An antibody Fv against the ribosomal protein eS17, step by step

An arginine in a loop beside the first helix marks this site: it is positively charged, exposed, and within reach of the antibody's light chain. The target is the small ribosomal subunit protein eS17 from Nitrososphaerota, and the binder is an antibody Fv, with a heavy chain (H:) and a light chain (L:). Every structure and every outcome below was computed, and none was measured in a laboratory.

Target sequence: MDRIRRISQTLLQRYPDRFTTDFEKNKEVLSELTIISSKTLRNHIAGYITKTLKTGSEEKEVIEAEAQAVQ

Starting binder: VH: QVQLVESGGGSVQPGRSLRLSCEASGFSFGDRRMHWVRQPPGKGLEWVSSISSSGSSIAYADSVKGRFTISRDNARNSLYLQMNSLRLEDTAFYYCAKFTVALFVDGPDYDYWGQGTLVTVSS VL: QSVLTQPPSASGTPGQRVTISCSGSSSIIGRYDIYWYQQLPGTAPKLLIYRNNERASGVPDRFSGSRSGTSASLAISGLRSEDEADYYCAADDIRTIPRWVFGTGTKVTVL

Folding the sequences together gives this model.
């Protein structure tokens, strides 16, 4: 997990606009940005990136909904 | 021993069409974004187009958009460029290329370029 | 419309340091990676530098890249006669669909 997290965070920091919440598209983008010979490692990194972006999107929606509800 | 071999160049009149091919070997063609780059004789390099490994993501230079179509056949390890409505300014050597990636985890990566095929557009 | 501007020429004597600038227009967006290519007469371009400052495999350490803001630089230290070539910067546009742009090119002459 530590290796997967480090690589994923590096990619998200450098290329934040290249990745989405779509796992299959993220796999393709990952293959364009990296040389990673292990298919298992590539899939885990793509999955980590996808989950990170989905979690961030869901948290932002909850925060905005809570802010609107206070008003 | 990576090879990229372009073919299909030639001399044509303005308004005509040509189809370029690039045959790849020695690397995992189906896993890589591929590019066309052109260079008019004695002039600089100009990026023309790219296509993602699946073919789902395509980009064109503004100078060729609407006239050129990039495609690939991963079963044949082949990249194509259909060039319609050719103009004098399309005269160039056309290179098939695979660019190096940004992050190496498992060993080095390399650019691969073909030797180019000449397209001449003249009346 | 991204344009990467380079000086049309640069020169030096053997052993000298030559630098080549590469600057973008105000329309360059976000963060991008700069690449440097060498093109010897009659050959396809050869990658020297990727990701701003990383040397490609097999490239001598007398070639170095740097980047500051929207400007990048290639330095050739210990200039040799075989370094006489055309040099291009290139940028990988970091928008969601990759687009590439090549610089205008610099002819390096060894005096």
């Amino acid at each position: 997990m530590d290796r997967i997290r480090r690589i994923s965070q590096t990619l998200l920091q450098r290329y934040p606009d290249r990745f989405t919440t779509d796992f299959e598209k993220n796999k393709e983008v990952l293959s364009e940005l990296t040389i990673i010979s292990s298919k298992t490692l590539r899939n885990h990194i793509a999955g980590y990136i996808t989950k990170t972006l989905k979690t961030g999107s869901e948290e932002k929606e909850v925060i905005e909904a809570e802010a609107q509800a206070v008003q | 021993q990576v090879q990229l071999v372009e073919s299909g160049g030639g001399s044509v009149q303005p308004g005509r069409s040509l189809r370029l091919s690039c045959e790849a070997s020695g690397f995992s063609f189906g896993d890589r974004r591929m590019h066309w780059v052109r260079q008019p004789p004695g002039k600089g390099l100009e990026w023309v187009s790219s296509i993602s490994s699946s073919g789902s993501s395509i980009a064109y230079a503004d100078s060729v958009k609407g006239r050129f179509t990039i495609s690939r056949d991963n079963a044949r390890n082949s990249l194509y460029l259909q060039m319609n409505s050719l103009r004098l300014e399309d005269t160039a050597f056309y290179y098939c290329a695979k660019f190096t990636v940004a992050l190496f985890v498992d060993g080095p990566d390399y650019d691969y370029w073909g030797q180019g095929t000449l397209v001449t557009v003249s009346s | 419309q991204s344009v990467l501007t380079q000086p049309p020429s640069a020169s030096g004597t053997p052993g000298q340091r030559v630098t080549i600038s590469c600057s973008g227009s105000s329309s360059i967006i976000g963060r991008y990676d700069i690449y440097w290519y060498q093109q010897l007469p009659g050959t396809a371009p050869k990658l020297l530098i990727y990701r701003n400052n990383e040397r490609a495999s097999g490239v001598p350490d007398r070639f170095s890249g740097s980047r500051s803001g929207t400007s990048a630089s290639l330095a050739i230290s210990g200039l040799r006669s075989e370094d006489e070539a055309d040099y291009y910067c290139a940028a990988d546009d970091i928008r969601t669909i990759p687009r590439w742009v090549f610089g205008t090119g610099t002819k390096v002459t060894v005096l």

Residues are numbered sequentially along each chain, not by an antibody scheme. The arginine is the target's R18. Close by lie R14 and Y15, and further along come E28 and E32 on a helix, then the stretch L33 to S37. In the starting model, the CDR-H2 serines H:S52, H:S53, H:S54 and H:S56 hydrogen-bonded to E28, and H:R33 formed a salt bridge with E32. CDR-H3 ran along L33 to S37, pairing backbone to backbone. On the light chain, L:D33 faced R14 and L:D92 faced R18, each in a salt bridge. The starting binder was the first reference; a design that scored above the reference replaced it.

Step 1. The replacement was H:D106Y, in CDR-H3. It scored level with the reference, which stayed in place. The aspartate had formed a salt bridge with R3, hydrogen-bonded to S37 and packed against I36. The tyrosine kept the backbone pairing with I35 and the packing on I36, but lost the links to R3 and S37. Nearby, H:F104 gained packing on I7 and T10. Those new apolar contacts may have offset the lost polar ones.

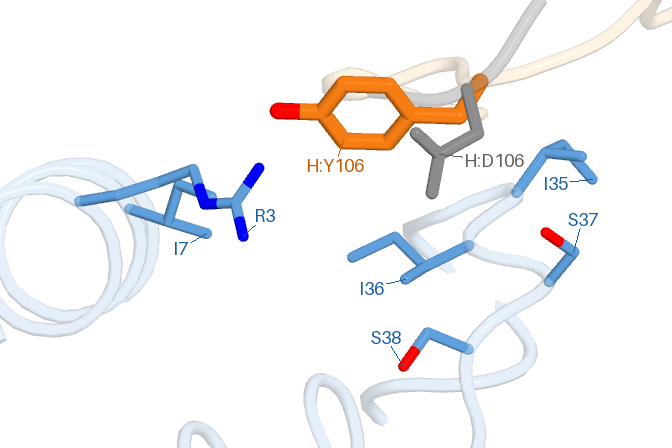
Close-up of H:D106Y near R3, I35, I36 and S37, with the old side chain gray, the new one orange and the target's residues blue. Each close-up shows one of several predicted models, with close polar atoms joined by dashes; the description keeps to bonds found in a majority of the models.

Step 2. Three replacements came together: H:R32H in CDR-H1, H:D109F in CDR-H3 and L:I94E in CDR-L3. The trio scored below the reference and was dropped. H:R32 had only grazed S31 and I35, and the histidine had no steady contact. Residue 109 packed on I35 both before and after. L:E94 gained a salt bridge with R18 and packing on Y15, as suits an acid beside an arginine. That gain did not rescue the set, and the contacts do not show which replacement did the harm.

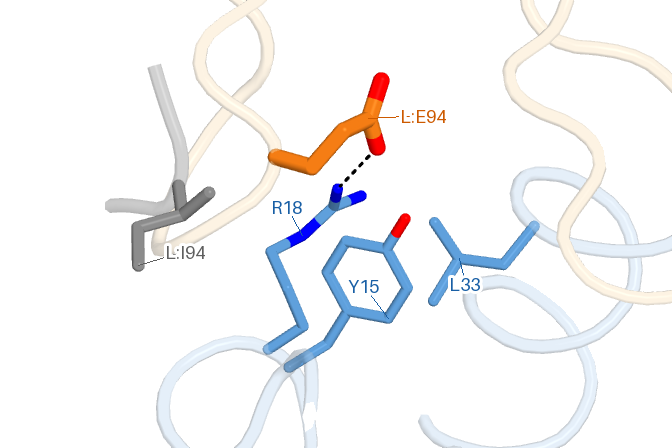
Close-up of L:I94E near Y15, R18 and L33.

Step 3. The replacements were H:F104S in CDR-H3, with L:D92M and L:P98R in CDR-L3. Predicted binding was weaker than the reference's, so none was kept. H:S104 packed on I35, which the phenylalanine had only brushed. L:M92 lost the salt bridge with R18, and L:R98 found no steady partner where the proline had lightly touched R18 and E32. One likely factor is charge, since an acid near R18 was removed and another positive residue was added to the same loop. The three were not separated, however.

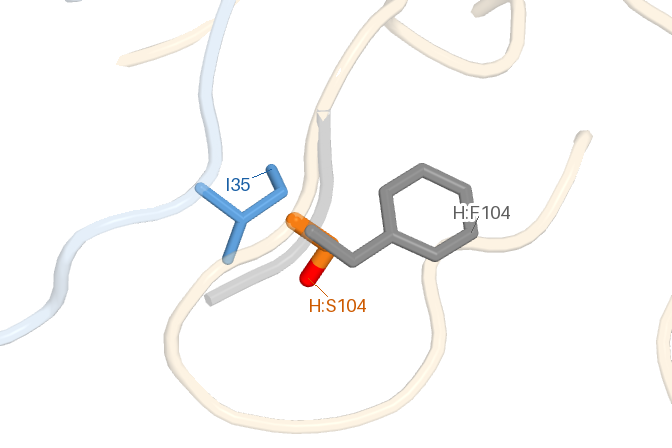
Close-up of H:F104S near I35.

Step 4. The replacement was L:P98W, in CDR-L3. It scored about the same as the reference, which was retained. The proline had made only light contact with R18 and E32, whereas the large tryptophan packed on R18, V29, E32 and L33. Elsewhere, H:S54 lost its backbone hydrogen bond to E28 and H:V101 lost its packing on E32. The new aromatic surface was probably paid for by those losses on the heavy chain.

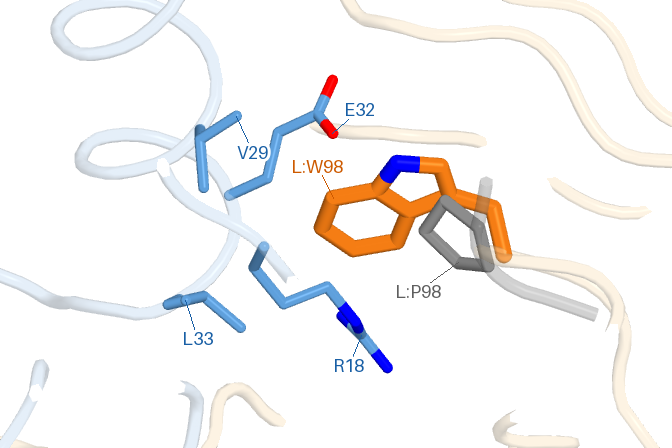
Close-up of L:P98W near R18, V29, E32 and L33.

Step 5. The replacement was H:V105G, in CDR-H3. It scored above the reference and became the new one, so H:G105 was carried forward. The valine had packed on I7 and I36 and paired its backbone with I35; the glycine only skimmed I35. In exchange, H:A102 gained packing on T34 and I35, and H:L103 gained packing on R14, while H:V101 lost several contacts. Removing the side chain may have given the loop room to settle differently, though the contacts alone do not prove it.

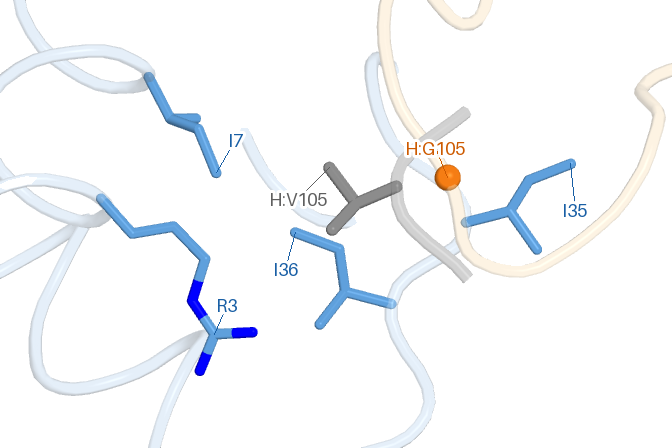
Close-up of H:V105G near R3, I7, I35 and I36.

Step 6. Three replacements came together: H:D31Y in CDR-H1, H:D111T in CDR-H3 and L:I94Q in CDR-L3. Predicted binding was stronger than the reference's, and all three were carried forward. H:D31 had barely met S31 and E32, while the tyrosine packed on S31 and formed a hydrogen bond to it through its own backbone. Residue 111 had no steady contact either way. L:Q94 kept the isoleucine's packing on Y15 and R18 and added a hydrogen bond to R18, although the salt bridge from L:D92 to R18 was lost. A polar side chain suits an arginine, but this step could not divide the credit.

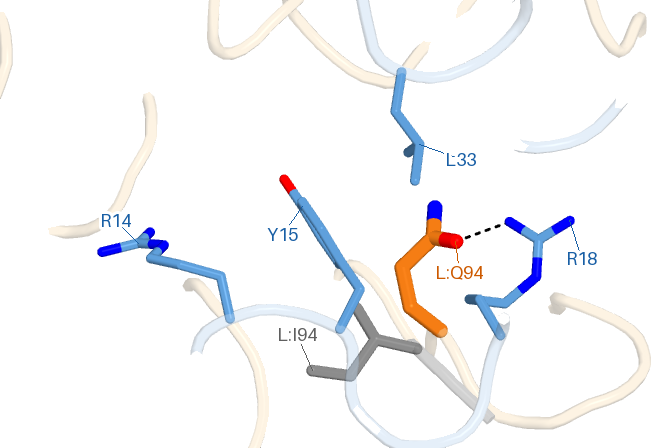
Close-up of L:I94Q near R14, Y15, R18 and L33.

Step 7. The replacement was H:L103G, in CDR-H3. It scored far below the reference, which stayed. The leucine had packed on R14 and paired its backbone with L33; the glycine did neither. H:V101 picked up packing on L33, T34 and I35, but H:Y31 and H:A102 lost theirs. The likeliest reason is the missing side chain, which left nothing at this position to cover the target.

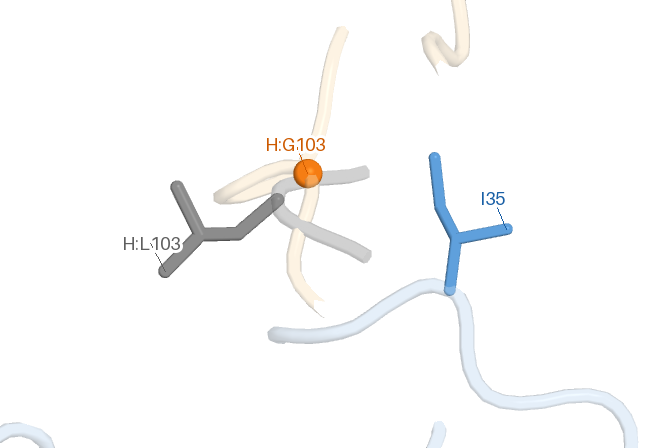
Close-up of H:L103G near I35, with the old binder laid onto the new pose.

Step 8. The replacement was H:Y31D, in CDR-H1, which restored the starting residue. It scored below the reference, so the tyrosine remained. The aspartate only grazed S31, losing both the tyrosine's packing and its backbone hydrogen bond there. The larger aromatic ring probably covers this patch better than a short acid. Because nothing else changed, this step also showed that H:Y31 contributes to the reference's predicted standing.

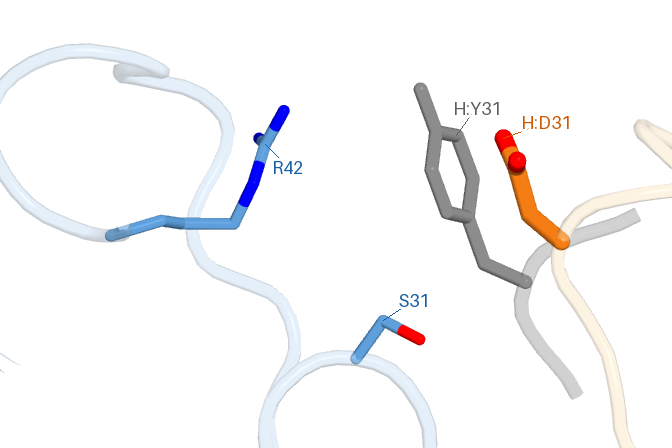
Close-up of H:Y31D near S31 and R42.

Step 9. The replacement was L:D33N, in CDR-L1. Predicted binding was much weaker, and the reference was unchanged. The aspartate's salt bridge with R14 disappeared, and the asparagine merely touched Y15. The two side chains are nearly the same size, so the lost negative charge is the natural suspect. The disturbance also reached the heavy chain, where H:Y31 lost its packing on S31 and H:A102 its packing on T34 and I35.

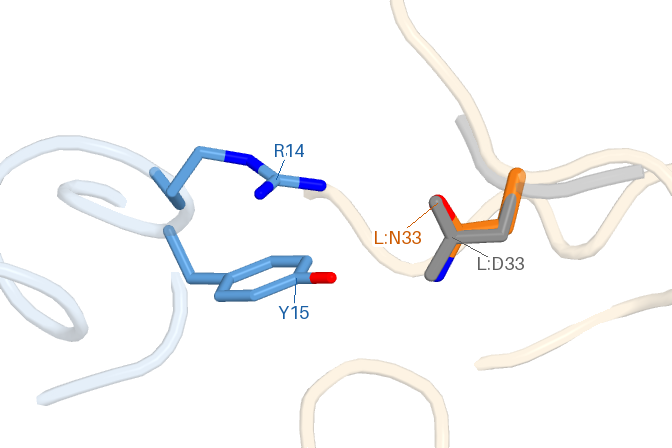
Close-up of L:D33N near R14 and Y15, with the old binder laid onto the new pose.

Step 10. The replacement was H:D109Y, in CDR-H3. It fell far below the reference and was set aside. The aspartate had packed on I35, while the tyrosine hardly reached it. Contacts also went missing elsewhere: H:Y31 with S31, H:A102 with T34, and H:D106 with the backbone of S37. The bulkier ring may have been hard to accommodate here, pushing neighbouring parts of the interface out of place.

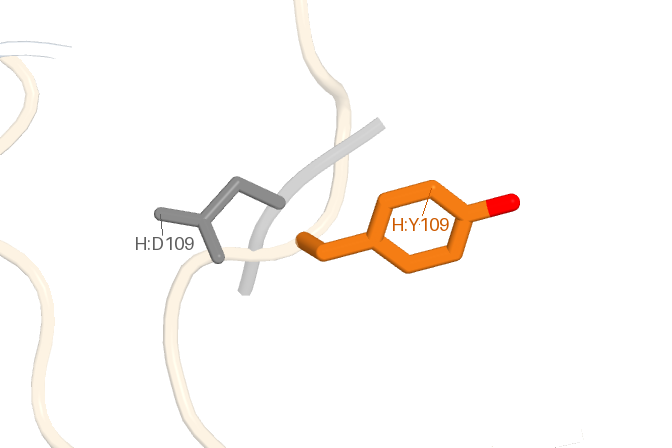
Close-up of H:D109Y, with the old binder laid onto the new pose and no target residue close enough to be drawn.

Step 11. The replacement was H:L103V, in CDR-H3. It scored far below the reference, which stood. The backbone pairing with L33 survived, but the side chain now packed on Y15 instead of R14. Valine is apolar like leucine but smaller, so size appears to matter here as well as greasiness. The result also suggests that the backbone pairing cannot make up for a poorly matched side chain.

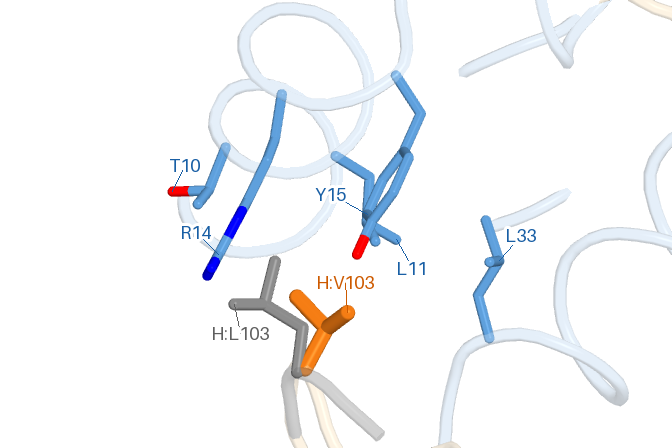
Close-up of H:L103V near L11, R14, Y15 and L33.

Step 12. The replacement was L:Q94Y, in CDR-L3. Predicted binding dropped far below the reference's, and the glutamine was kept. The tyrosine still packed on Y15 and R18, but the glutamine's hydrogen bond to R18 was gone. That lost polar contact is the one recorded difference and may be part of the reason, though it seems a small change for so large a drop.

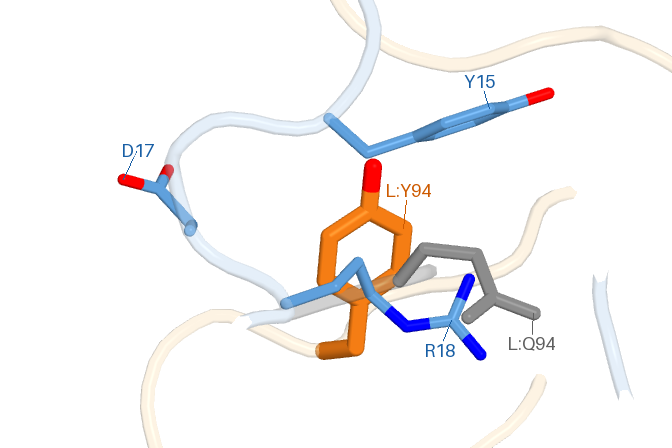
Close-up of L:Q94Y near Y15, D17 and R18, with the old binder laid onto the new pose.

Step 13. The replacement was H:R32K, in CDR-H1. It scored above the reference and took its place, so H:K32 was carried forward. The arginine's side chain had hydrogen-bonded to the backbone of S31. The lysine's did the same and also reached the backbone of E32 and T34, while packing on E32. Both residues are positively charged, so charge alone cannot explain the gain; the wider set of contacts probably does.

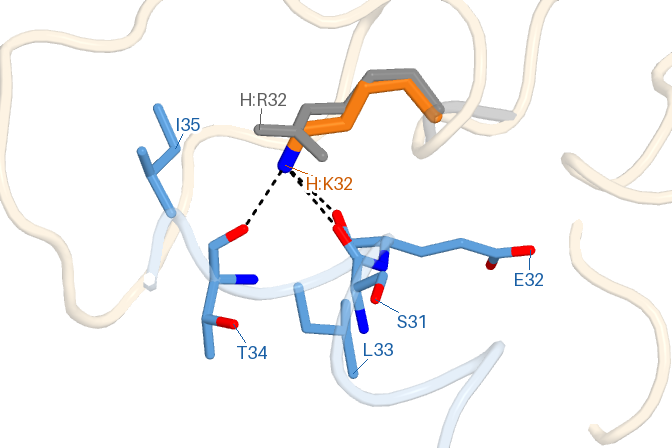
Close-up of H:R32K near S31, E32, L33 and T34.

Step 14. The replacement was L:Q94D, in CDR-L3. It scored below the reference, which was retained. The aspartate packed on R18 but lost the glutamine's hydrogen bond to it, along with the packing on Y15. An acid beside an arginine looks promising on paper, yet no salt bridge formed in the model. Aspartate's shorter side chain may be the reason. H:S53 gained a backbone hydrogen bond to E32, which did not compensate.

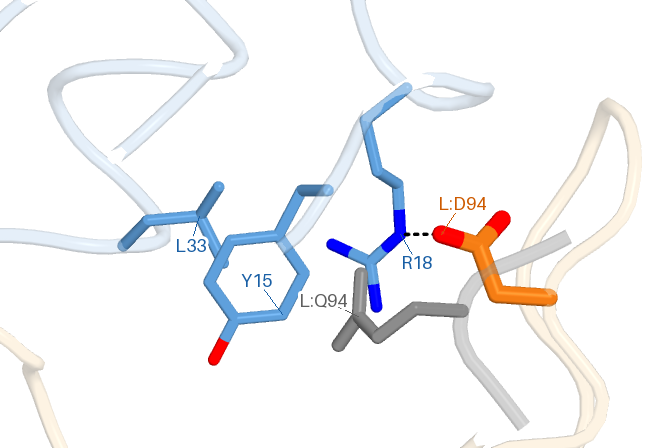
Close-up of L:Q94D near Y15, R18 and L33.

Step 15. The replacement was H:D106Y, in CDR-H3, the same exchange as in step 1 but on a changed background. This time it scored far below the reference and was rejected. The backbone pairing with I35 remained, but both of the aspartate's hydrogen bonds to S37 were lost, as were contacts from H:Y31 and H:K32 to S31. Tyrosine is bulkier and uncharged, and the altered loop may tolerate it less well. Why the outcome differed so much from the first attempt is not settled by the contacts.

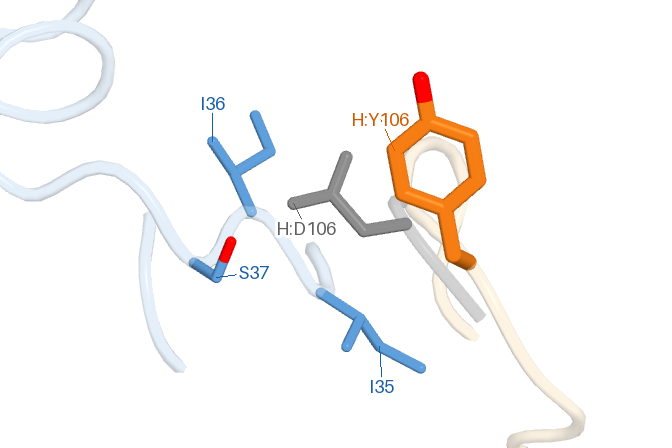
Close-up of H:D106Y near I35, I36 and S37.

Step 16. Three replacements came together: H:G105V in CDR-H3, L:G30V in CDR-L1 and L:Q94A in CDR-L3. The set scored far below the reference and was discarded. H:V105 packed on I35, and L:V30, like the glycine before it, had no steady contact. L:A94 lost the glutamine's packing and side-chain hydrogen bond, keeping only a hydrogen bond from its own backbone to R18. The short, apolar alanine probably hurt, but the set does not isolate it.

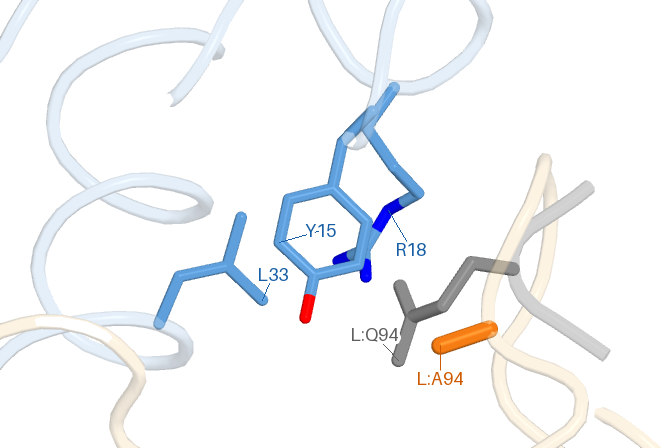
Close-up of L:Q94A near Y15, R18 and L33.

Step 17. The replacement was H:S56N, in CDR-H2. It scored about level with the reference, which was left as it was. The serine had only brushed E28, and the asparagine made no steady contact. With so little at stake at this position, a neutral result is what one would expect, especially as H:S52, H:S53 and H:S54 lie closer to the same glutamate.

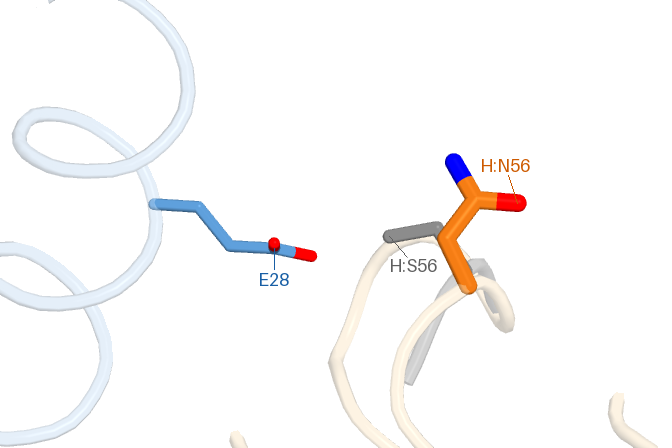
Close-up of H:S56N near E28.

Step 18. The replacements were H:P108R in CDR-H3, L:D33E in CDR-L1 and L:Q94G in CDR-L3. Together they scored far below the reference, and none was kept. H:R108 only touched I35, as the proline had. L:E33 preserved the salt bridge with R14, as another acid can. L:G94, lacking a side chain, lost the packing on Y15 and the hydrogen bond to R18, and L:D92 regained its salt bridge with R18. The glycine is a plausible culprit, but the three were never tried apart.

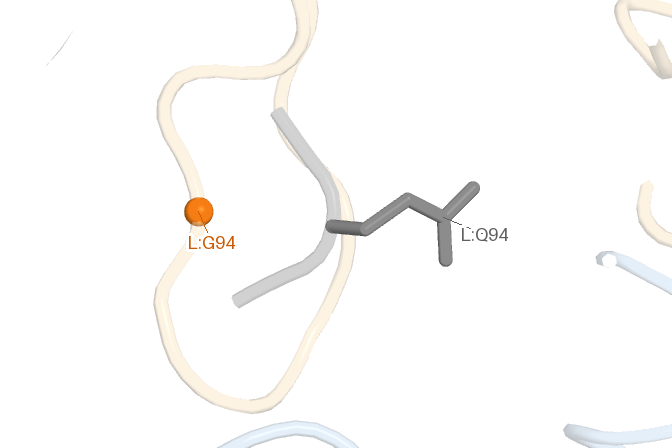
Close-up of L:Q94G, with the old binder laid onto the new pose and no target residue close enough to be drawn.

The best design overall was the reference set in step 13. It carried H:D31Y, H:R32K, H:V105G, H:D111T and L:I94Q, and scored far above the starting binder.

Final binder: VH: QVQLVESGGGSVQPGRSLRLSCEASGFSFGYKRMHWVRQPPGKGLEWVSSISSSGSSIAYADSVKGRFTISRDNARNSLYLQMNSLRLEDTAFYYCAKFTVALFGDGPDYTYWGQGTLVTVSS VL: QSVLTQPPSASGTPGQRVTISCSGSSSIIGRYDIYWYQQLPGTAPKLLIYRNNERASGVPDRFSGSRSGTSASLAISGLRSEDEADYYCAADDQRTIPRWVFGTGTKVTVL

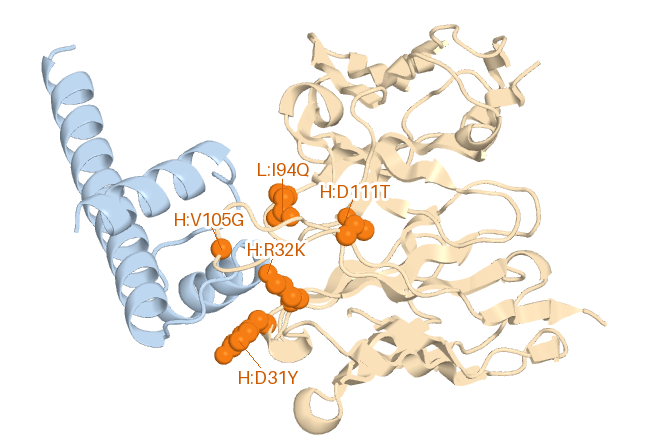
The whole final complex, with the target pale blue, the binder pale orange and the side chains that differ from the start shown as orange spheres.

What this target wants, as far as the predictions favor anything, is a binder that matches its charges and lies closely along L33 to S37. Facing R14, they favor an acid at L:33: losing the charge cost a great deal. Glutamate kept the salt bridge, but was tried only in a losing set. Facing Y15 and R18, they favor glutamine at L:94, which can pack and hydrogen-bond at once. Tyrosine and aspartate each did worse on their own, and glutamate, alanine and glycine appeared only in sets that lost.

On the heavy chain, they favor leucine at H:103, where glycine and valine both failed badly, and a small residue at H:105. Glycine won there alone, and valine's return came in a losing set. Tyrosine at H:31 helped to cover S31, and lysine at H:32 reached the backbone from S31 to T34. Aspartate is the safer choice at H:106 in the final background, although tyrosine cost nothing at the start. At H:109, avoid a large aromatic ring: tyrosine alone was poor, and phenylalanine was in a set that lost. The serines at H:52 to H:54 kept their hydrogen bonds to E28 in the final model but were never varied, so their importance is untested, while H:56 seems open to change.

Two cautions carry over to other designs. A new contact, even a salt bridge, did not guarantee a better prediction, and the same replacement could fare differently once its surroundings had changed.